# Reshaping a nanobody against a Pichia GSKIP domain protein

The target is a GSKIP domain-containing protein from the yeast Pichia, possibly just one domain of it.

Target sequence: MSEVFCLKEYQFIVDNYTKLKYLEPLITKIELVKSDHSSSHLKVTWIEQVSERVFVDHEGWYVNPSEKYPTFEALAMKRSGGYHVKWGEALTERLNELDQLESD

Starting nanobody: QVQLVESGGGLVQAGGSLRLSCAASGRISGNGVMGWFRQAPGKEREFVAVVFVIFGGTYYAHSVKGRFTISRDNAKNTVYLQMNSLKPEDTAVYYCAVIEFPRSSDIKPYWGQGTQVTVSS

The site is mostly helical. Target residues M77, W87, L91 and L95 offer a hydrophobic surface, accompanied by charged E9, E73, R94 and D99 and a loop carrying P70 and T71.

Every structure here is modelled, and every gain or loss is calculated rather than measured. Numbering is sequential along each chain, not an antibody scheme. Each mutant alters the nanobody and is compared with the working design, the best so far.

## I to A at position 54, Y to D at 59, S to G at 105

Binder I54 rests on target P70 and T71, while S105 brushes N16 and L20. Binder Y59 lies against target M77, H84, W87 and G88, hydrogen-bonding to the backbone there.

Predicted affinity is lower. D59 keeps only a hydrogen bond to target H84, and A54 just grazes T71, so lost packing is a likely cause.

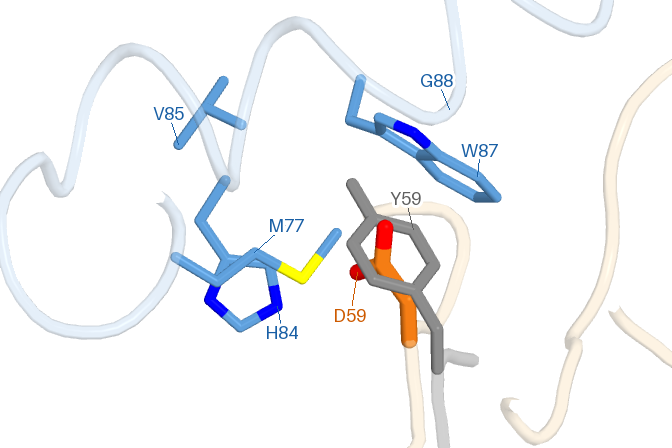
Y to D at position 59 near target M77, H84 and W87, with the old side chain gray, the new orange and target residues blue. Throughout, dashed lines are the polar contacts of just the one model drawn; only those that persist from model to model count as bonds in the text.

## F to L at position 52, P to A at 102, S to K at 105

Binder F52 packs against target M77 and W87. P102 has no steady partner, and S105 makes only light contact.

This is a much poorer predicted binder, with no reliable pose. Leucine may cover the hydrophobic patch less well than a flat ring.

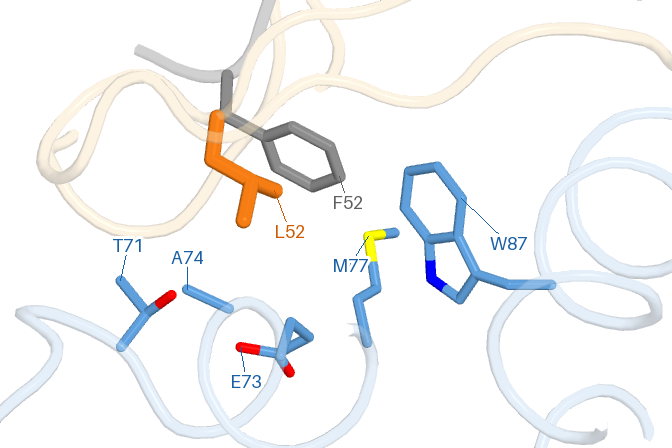
F to L at position 52 near target M77 and W87.

## V to W at position 50, F to Q at 55, F to R at 101

Binder V50 and F101 both touch target W87, while F55 meets P70 and A74.

Computed binding drops steeply, and the placement is uncertain. Added bulk and charge beside target W87 could both be disruptive.

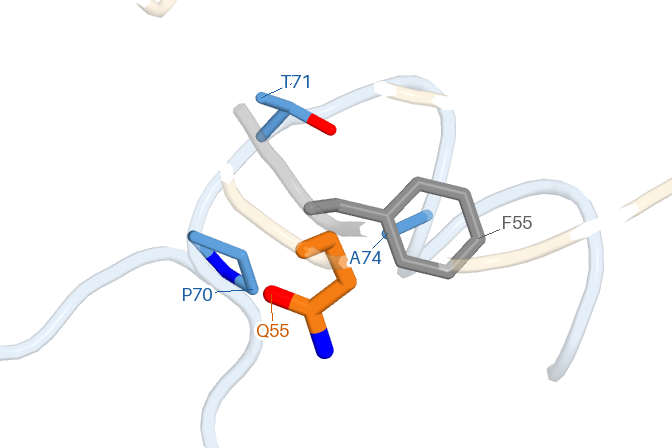
F to Q at position 55, overlaid on the working design's pose, near target P70 and A74.

## Y to Q at position 59, R to N at 103, D to N at 106

Binder Y59 spans target M77 and W87, while R103 and D106 form salt bridges with target E9 and R94, respectively.

The predicted loss is large. Both bridges vanish, and Q59 retains backbone hydrogen bonds but leaves target M77 and W87. Polar bonds alone may not replace the ring.

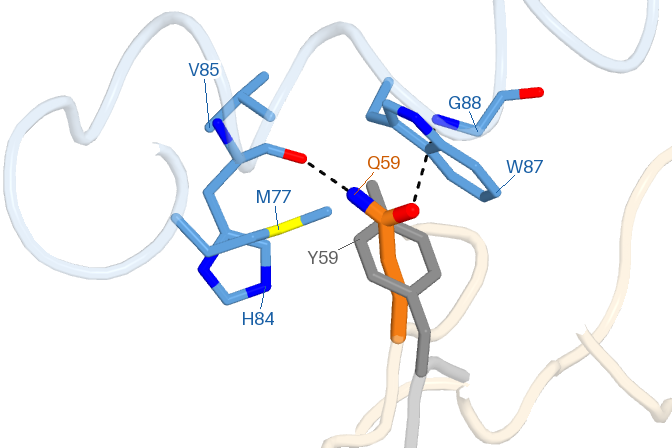
Y to Q at position 59 near target H84, W87 and G88.

## N to G at position 31, F to V at 52, P to N at 109

Binder N31 hydrogen-bonds to target E73, F52 covers M77 and W87, and P109 leans on L95 and L98.

Predicted affinity is far lower, with no dependable pose. Glycine has no side chain to bond with, and valine has less reach than phenylalanine.

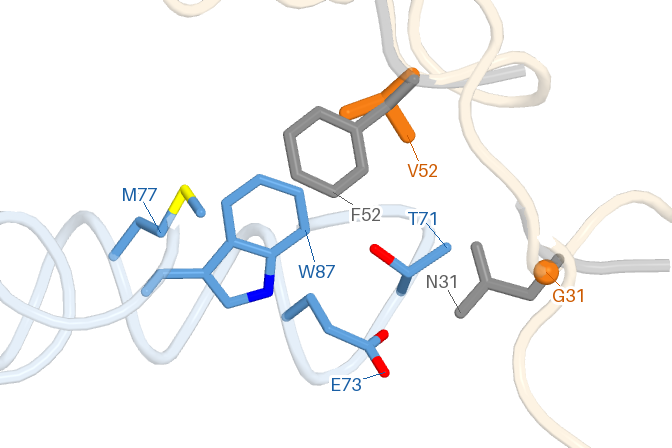
F to V at position 52 and N to G at 31, overlaid on the working design's pose, near target E73 and W87.

## F to L at position 55, S to T at 105, P to Q at 109

Binder F55 contacts target P70 and A74, S105 skims N16 and L20, and P109 meets L95 and L98.

The predicted effect is strongly negative, and docking is uncertain. Losing proline's rigidity may unsettle the binder's CDR3 loop.

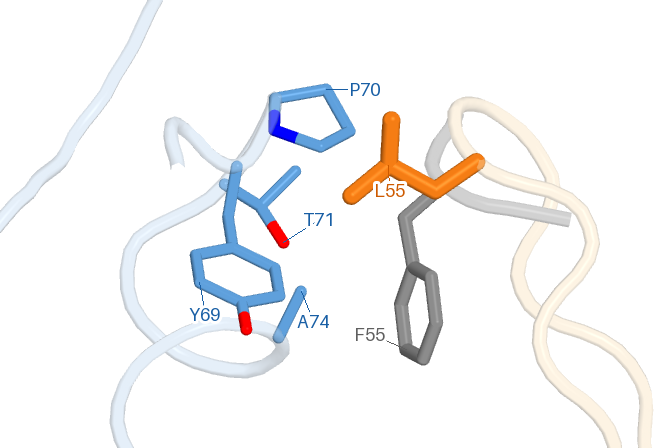
F to L at position 55, overlaid on the working design's pose, near target P70 and A74.

## F to L at position 55, P to Y at 102, R to K at 103

Binder F55 sits against target P70 and A74, P102 lacks a steady contact, and R103 pairs with E9 while touching F12.

Computed binding falls sharply. Lysine preserves the charge, but without a trustworthy pose the cause stays open.

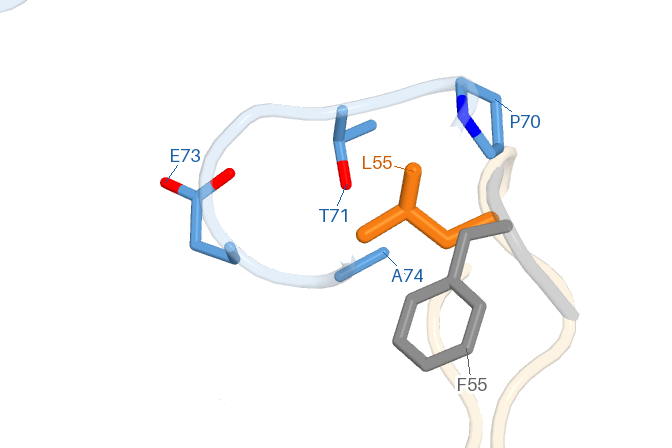
F to L at position 55, overlaid on the working design's pose, near target P70 and T71.

## N to Q at position 31, Y to F at 59, P to F at 109

Binder N31 bonds to target E73, Y59 to the backbone of H84, V85 and G88, and P109 touches L95 and L98.

A large predicted loss follows, with no convincing pose. Phenylalanine lacks tyrosine's hydrogen-bonding hydroxyl, which may contribute.

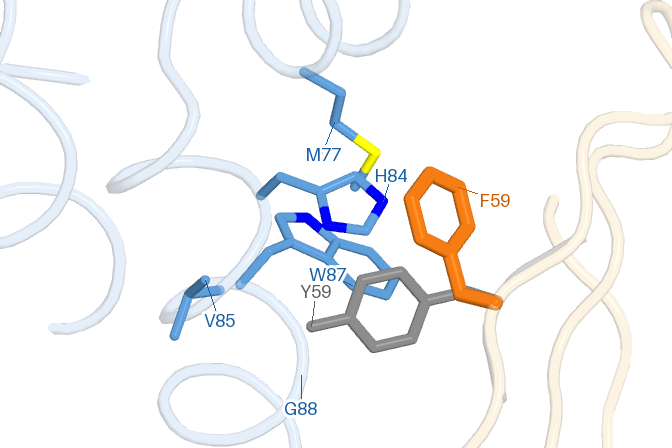
Y to F at position 59, overlaid on the working design's pose, near target H84, V85 and G88.

## V to I at position 33, F to T at 55, I to V at 99

Binder V33 touches target W87, F55 meets P70 and A74, and I99 reaches L91 and L95.

This mutant is a better predicted binder and becomes the working design, with all three substitutions. I33 stays on target W87, T55 keeps P70, and V99 keeps L95. Isoleucine may fill the space beside W87 better, but the contacts do not explain the gain.

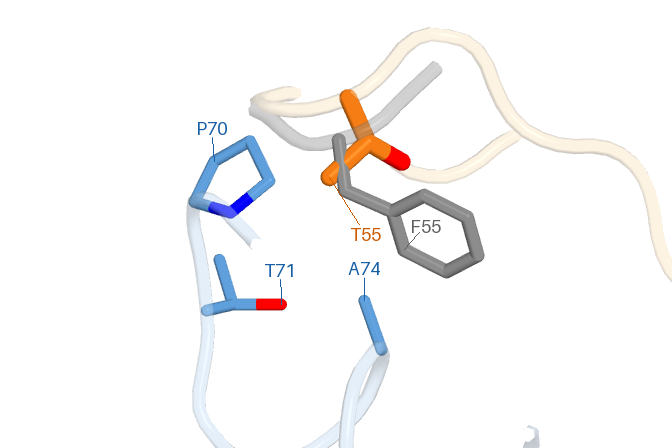
F to T at position 55 near target P70, T71 and A74.

## T to Y at position 55, S to Y at 105, P to M at 109

Binder T55 rests on target P70, S105 grazes L20, and P109 contacts L95 and L98.

Predicted affinity is much lower, and no clear pose emerges. The larger side chains may be hard to accommodate together.

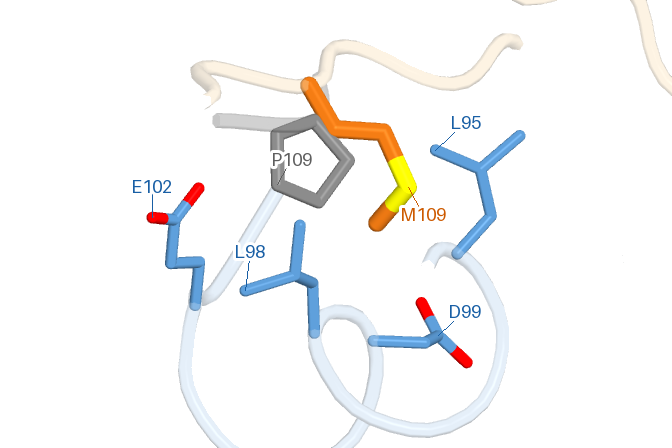
P to M at position 109 near target L95 and L98.

## I to S at position 54, S to I at 104, I to L at 107

Binder I54 touches target T71, and the S104 backbone bonds to N16. Binder I107 nestles among target Y22, L91, R94, L95 and L98.

The predicted effect is heavily negative, leaving the pose unresolved. Serine may give up packing at 54, or isoleucine may crowd 104.

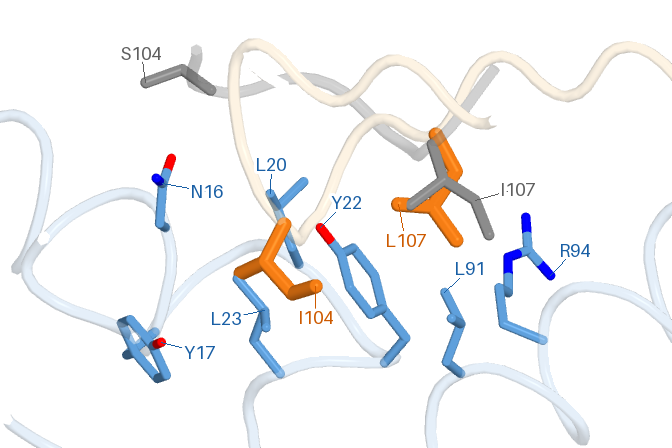
I to L at position 107 and S to I at 104, overlaid on the working design's pose, near target N16, Y22 and L91.

## S to G at position 105, D to G at 106, I to L at 107

Binder S105 brushes target L20, D106 forms a salt bridge with R94, and I107 sits between Y22 and the helix carrying L95.

Computed binding goes up, and all three substitutions join the working design. L107 keeps its predecessor's partners except target L98, while the glycines touch only lightly. The salt bridge and binder S104's bond to target N16 both disappear, so the contacts offer little explanation. Glycine's backbone freedom may let the loop settle more comfortably.

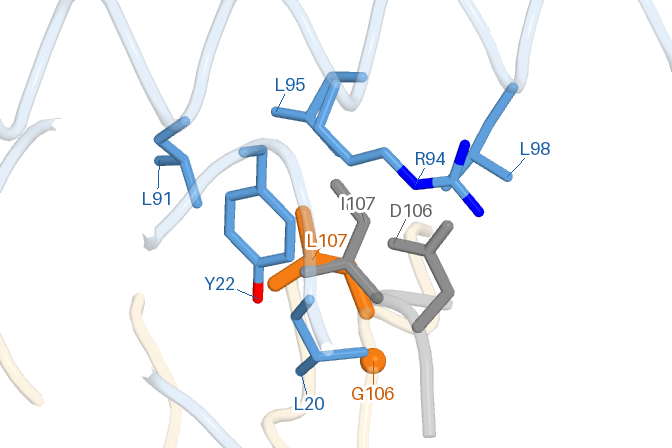
I to L at position 107 and D to G at 106 near target Y22, R94 and L95.

## Y to H at position 59, F to P at 101, P to I at 109

Binder Y59 packs and hydrogen-bonds around target H84 and G88, F101 now touches W87 and L91, and P109 meets L95.

The result is a far poorer predicted binder of uncertain placement. Shrinking both aromatic side chains probably weakens packing around target W87.

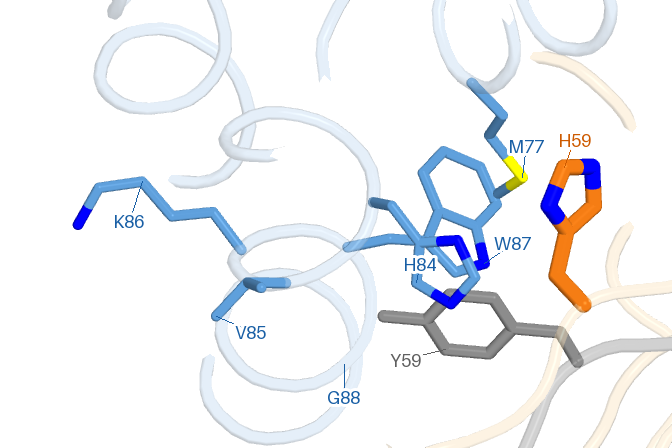
Y to H at position 59 near target H84, W87 and G88.

## N to Q at position 31, F to W at 101, P to F at 102

Binder N31 bonds to target E73, F101 spans W87 and L91, and P102 grazes F12.

Computed binding goes down substantially. Q31 loses target E73, W101 retains only W87, and F102 finds no steady partner. Binder L107 also leaves target L95, suggesting that the added bulk shifts the interface.

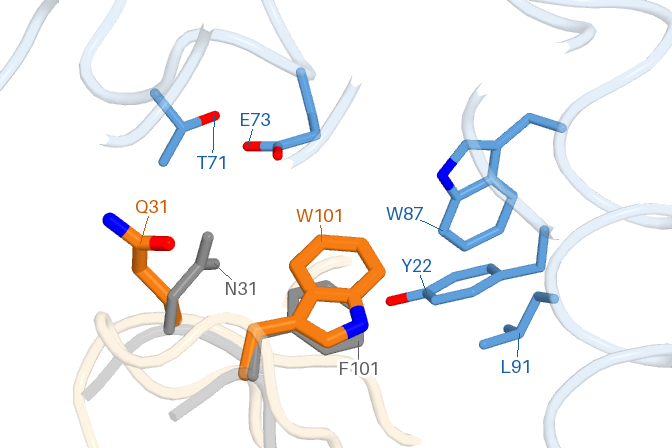
F to W at position 101 and N to Q at 31 near target E73, W87 and L91.

## F to I at position 52, T to V at 55, F to L at 101

Binder F52 and F101 share target W87, also reaching M77 and L91 respectively. T55 touches P70.

The predicted loss is severe, with no credible pose. The replacements are all hydrophobic, so ring shape may matter here.

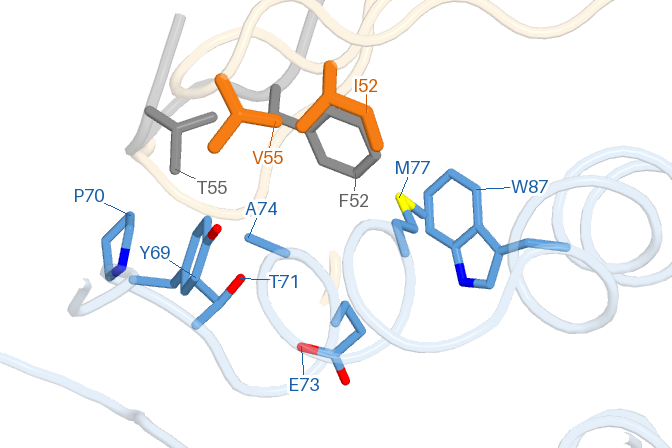
F to I at position 52 and T to V at 55 near target P70, M77 and W87.

## F to P at position 52, R to H at 103, G to V at 105

Binder F52 covers target M77 and W87, R103 pairs with E9, and G105 skims F12 and N16.

Predicted affinity plunges, and the pose is undetermined. Proline restricts the backbone, and mostly uncharged histidine is an unlikely substitute in a salt bridge.

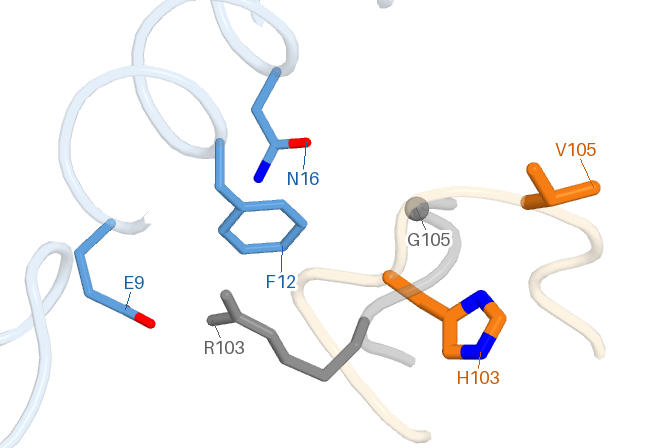
R to H at position 103 and G to V at 105, overlaid on the working design's pose, near target E9 and F12.

## N to S at position 31, F to W at 52, T to K at 55

Binder N31 hydrogen-bonds to target E73, F52 lies on M77 and W87, and T55 meets P70.

The predicted effect is strongly negative. W52 keeps both partners and adds target E73, and K55 still touches P70. However, S31 loses its bond and binder I54 leaves target T71, perhaps displaced by the bigger ring.

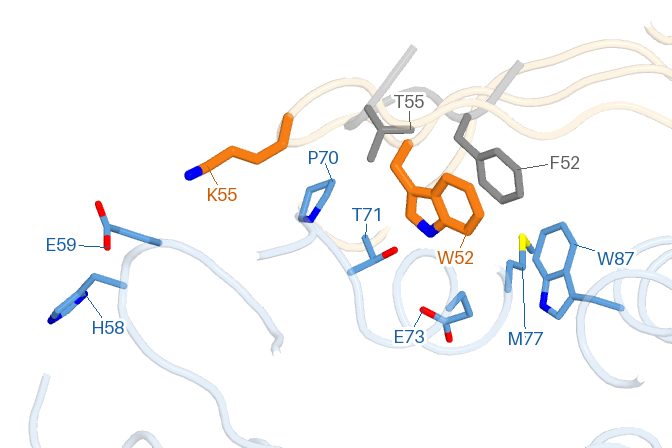
F to W at position 52 and T to K at 55 near target P70, E73 and W87.

## I to A at position 54, G to F at 57, P to S at 102

Binder I54 contacts target T71, G57 has no steady partner, and P102 brushes F12.

This is a much poorer predicted binder. F57 gains target A74 and M77, but A54 and S102 make no lasting contact. Binder N31, F101 and R103 lose target E73, L91 and E9 respectively, which probably outweighs the new packing.

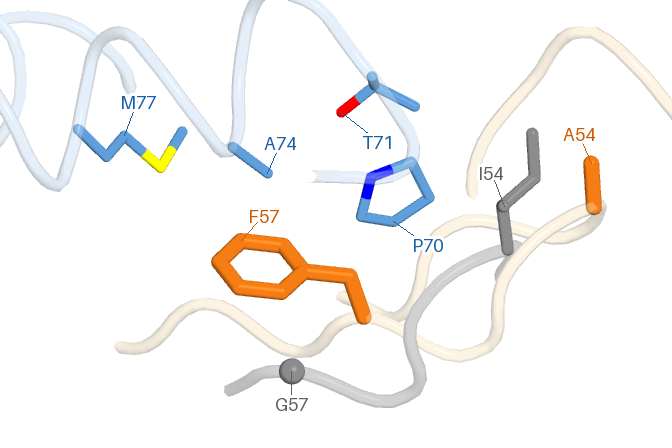
G to F at position 57 and I to A at 54 near target T71, A74 and M77.

## What the target wants

The best design carries I33, T55, V99, G105, G106 and L107. Its predicted affinity is far higher than the start's, and its interface is confidently modelled.

Final nanobody: QVQLVESGGGLVQAGGSLRLSCAASGRISGNGIMGWFRQAPGKEREFVAVVFVITGGTYYAHSVKGRFTISRDNAKNTVYLQMNSLKPEDTAVYYCAVVEFPRSGGLKPYWGQGTQVTVSS

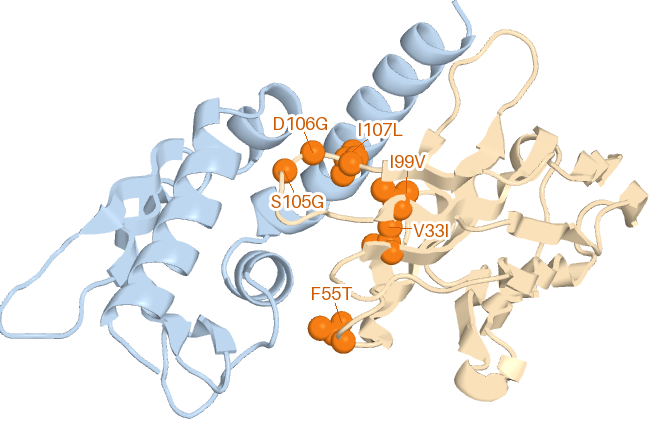
The final complex, with the target pale blue, the binder pale orange and side chains that differ from the start as orange spheres.

The predictions favor surrounding target W87 with binder aromatics F52, Y59 and F101, supported by aliphatic I33 and V50. Tyrosine at 59 supplies both packing and hydrogen bonds. Target L95 takes a second hydrophobic cluster, made of binder F37, V99, L107, P109 and W111.

The favored polar contacts join binder N31 to target E73, R103 to E9, and R45 to N96 and D99, though R45 is never varied. Binder I54 and the modestly sized T55 suit the target's loop, and glycines suit 105 and 106, where the salt bridge to target R94 appears dispensable.

Because substitutions come in groups, no single one earns the credit or blame. Still, the predictions argue against replacing the binder's aromatics at 52, 59 and 101, even with similar residues, removing its prolines at 102 and 109, or adding bulk at the cost of existing contacts.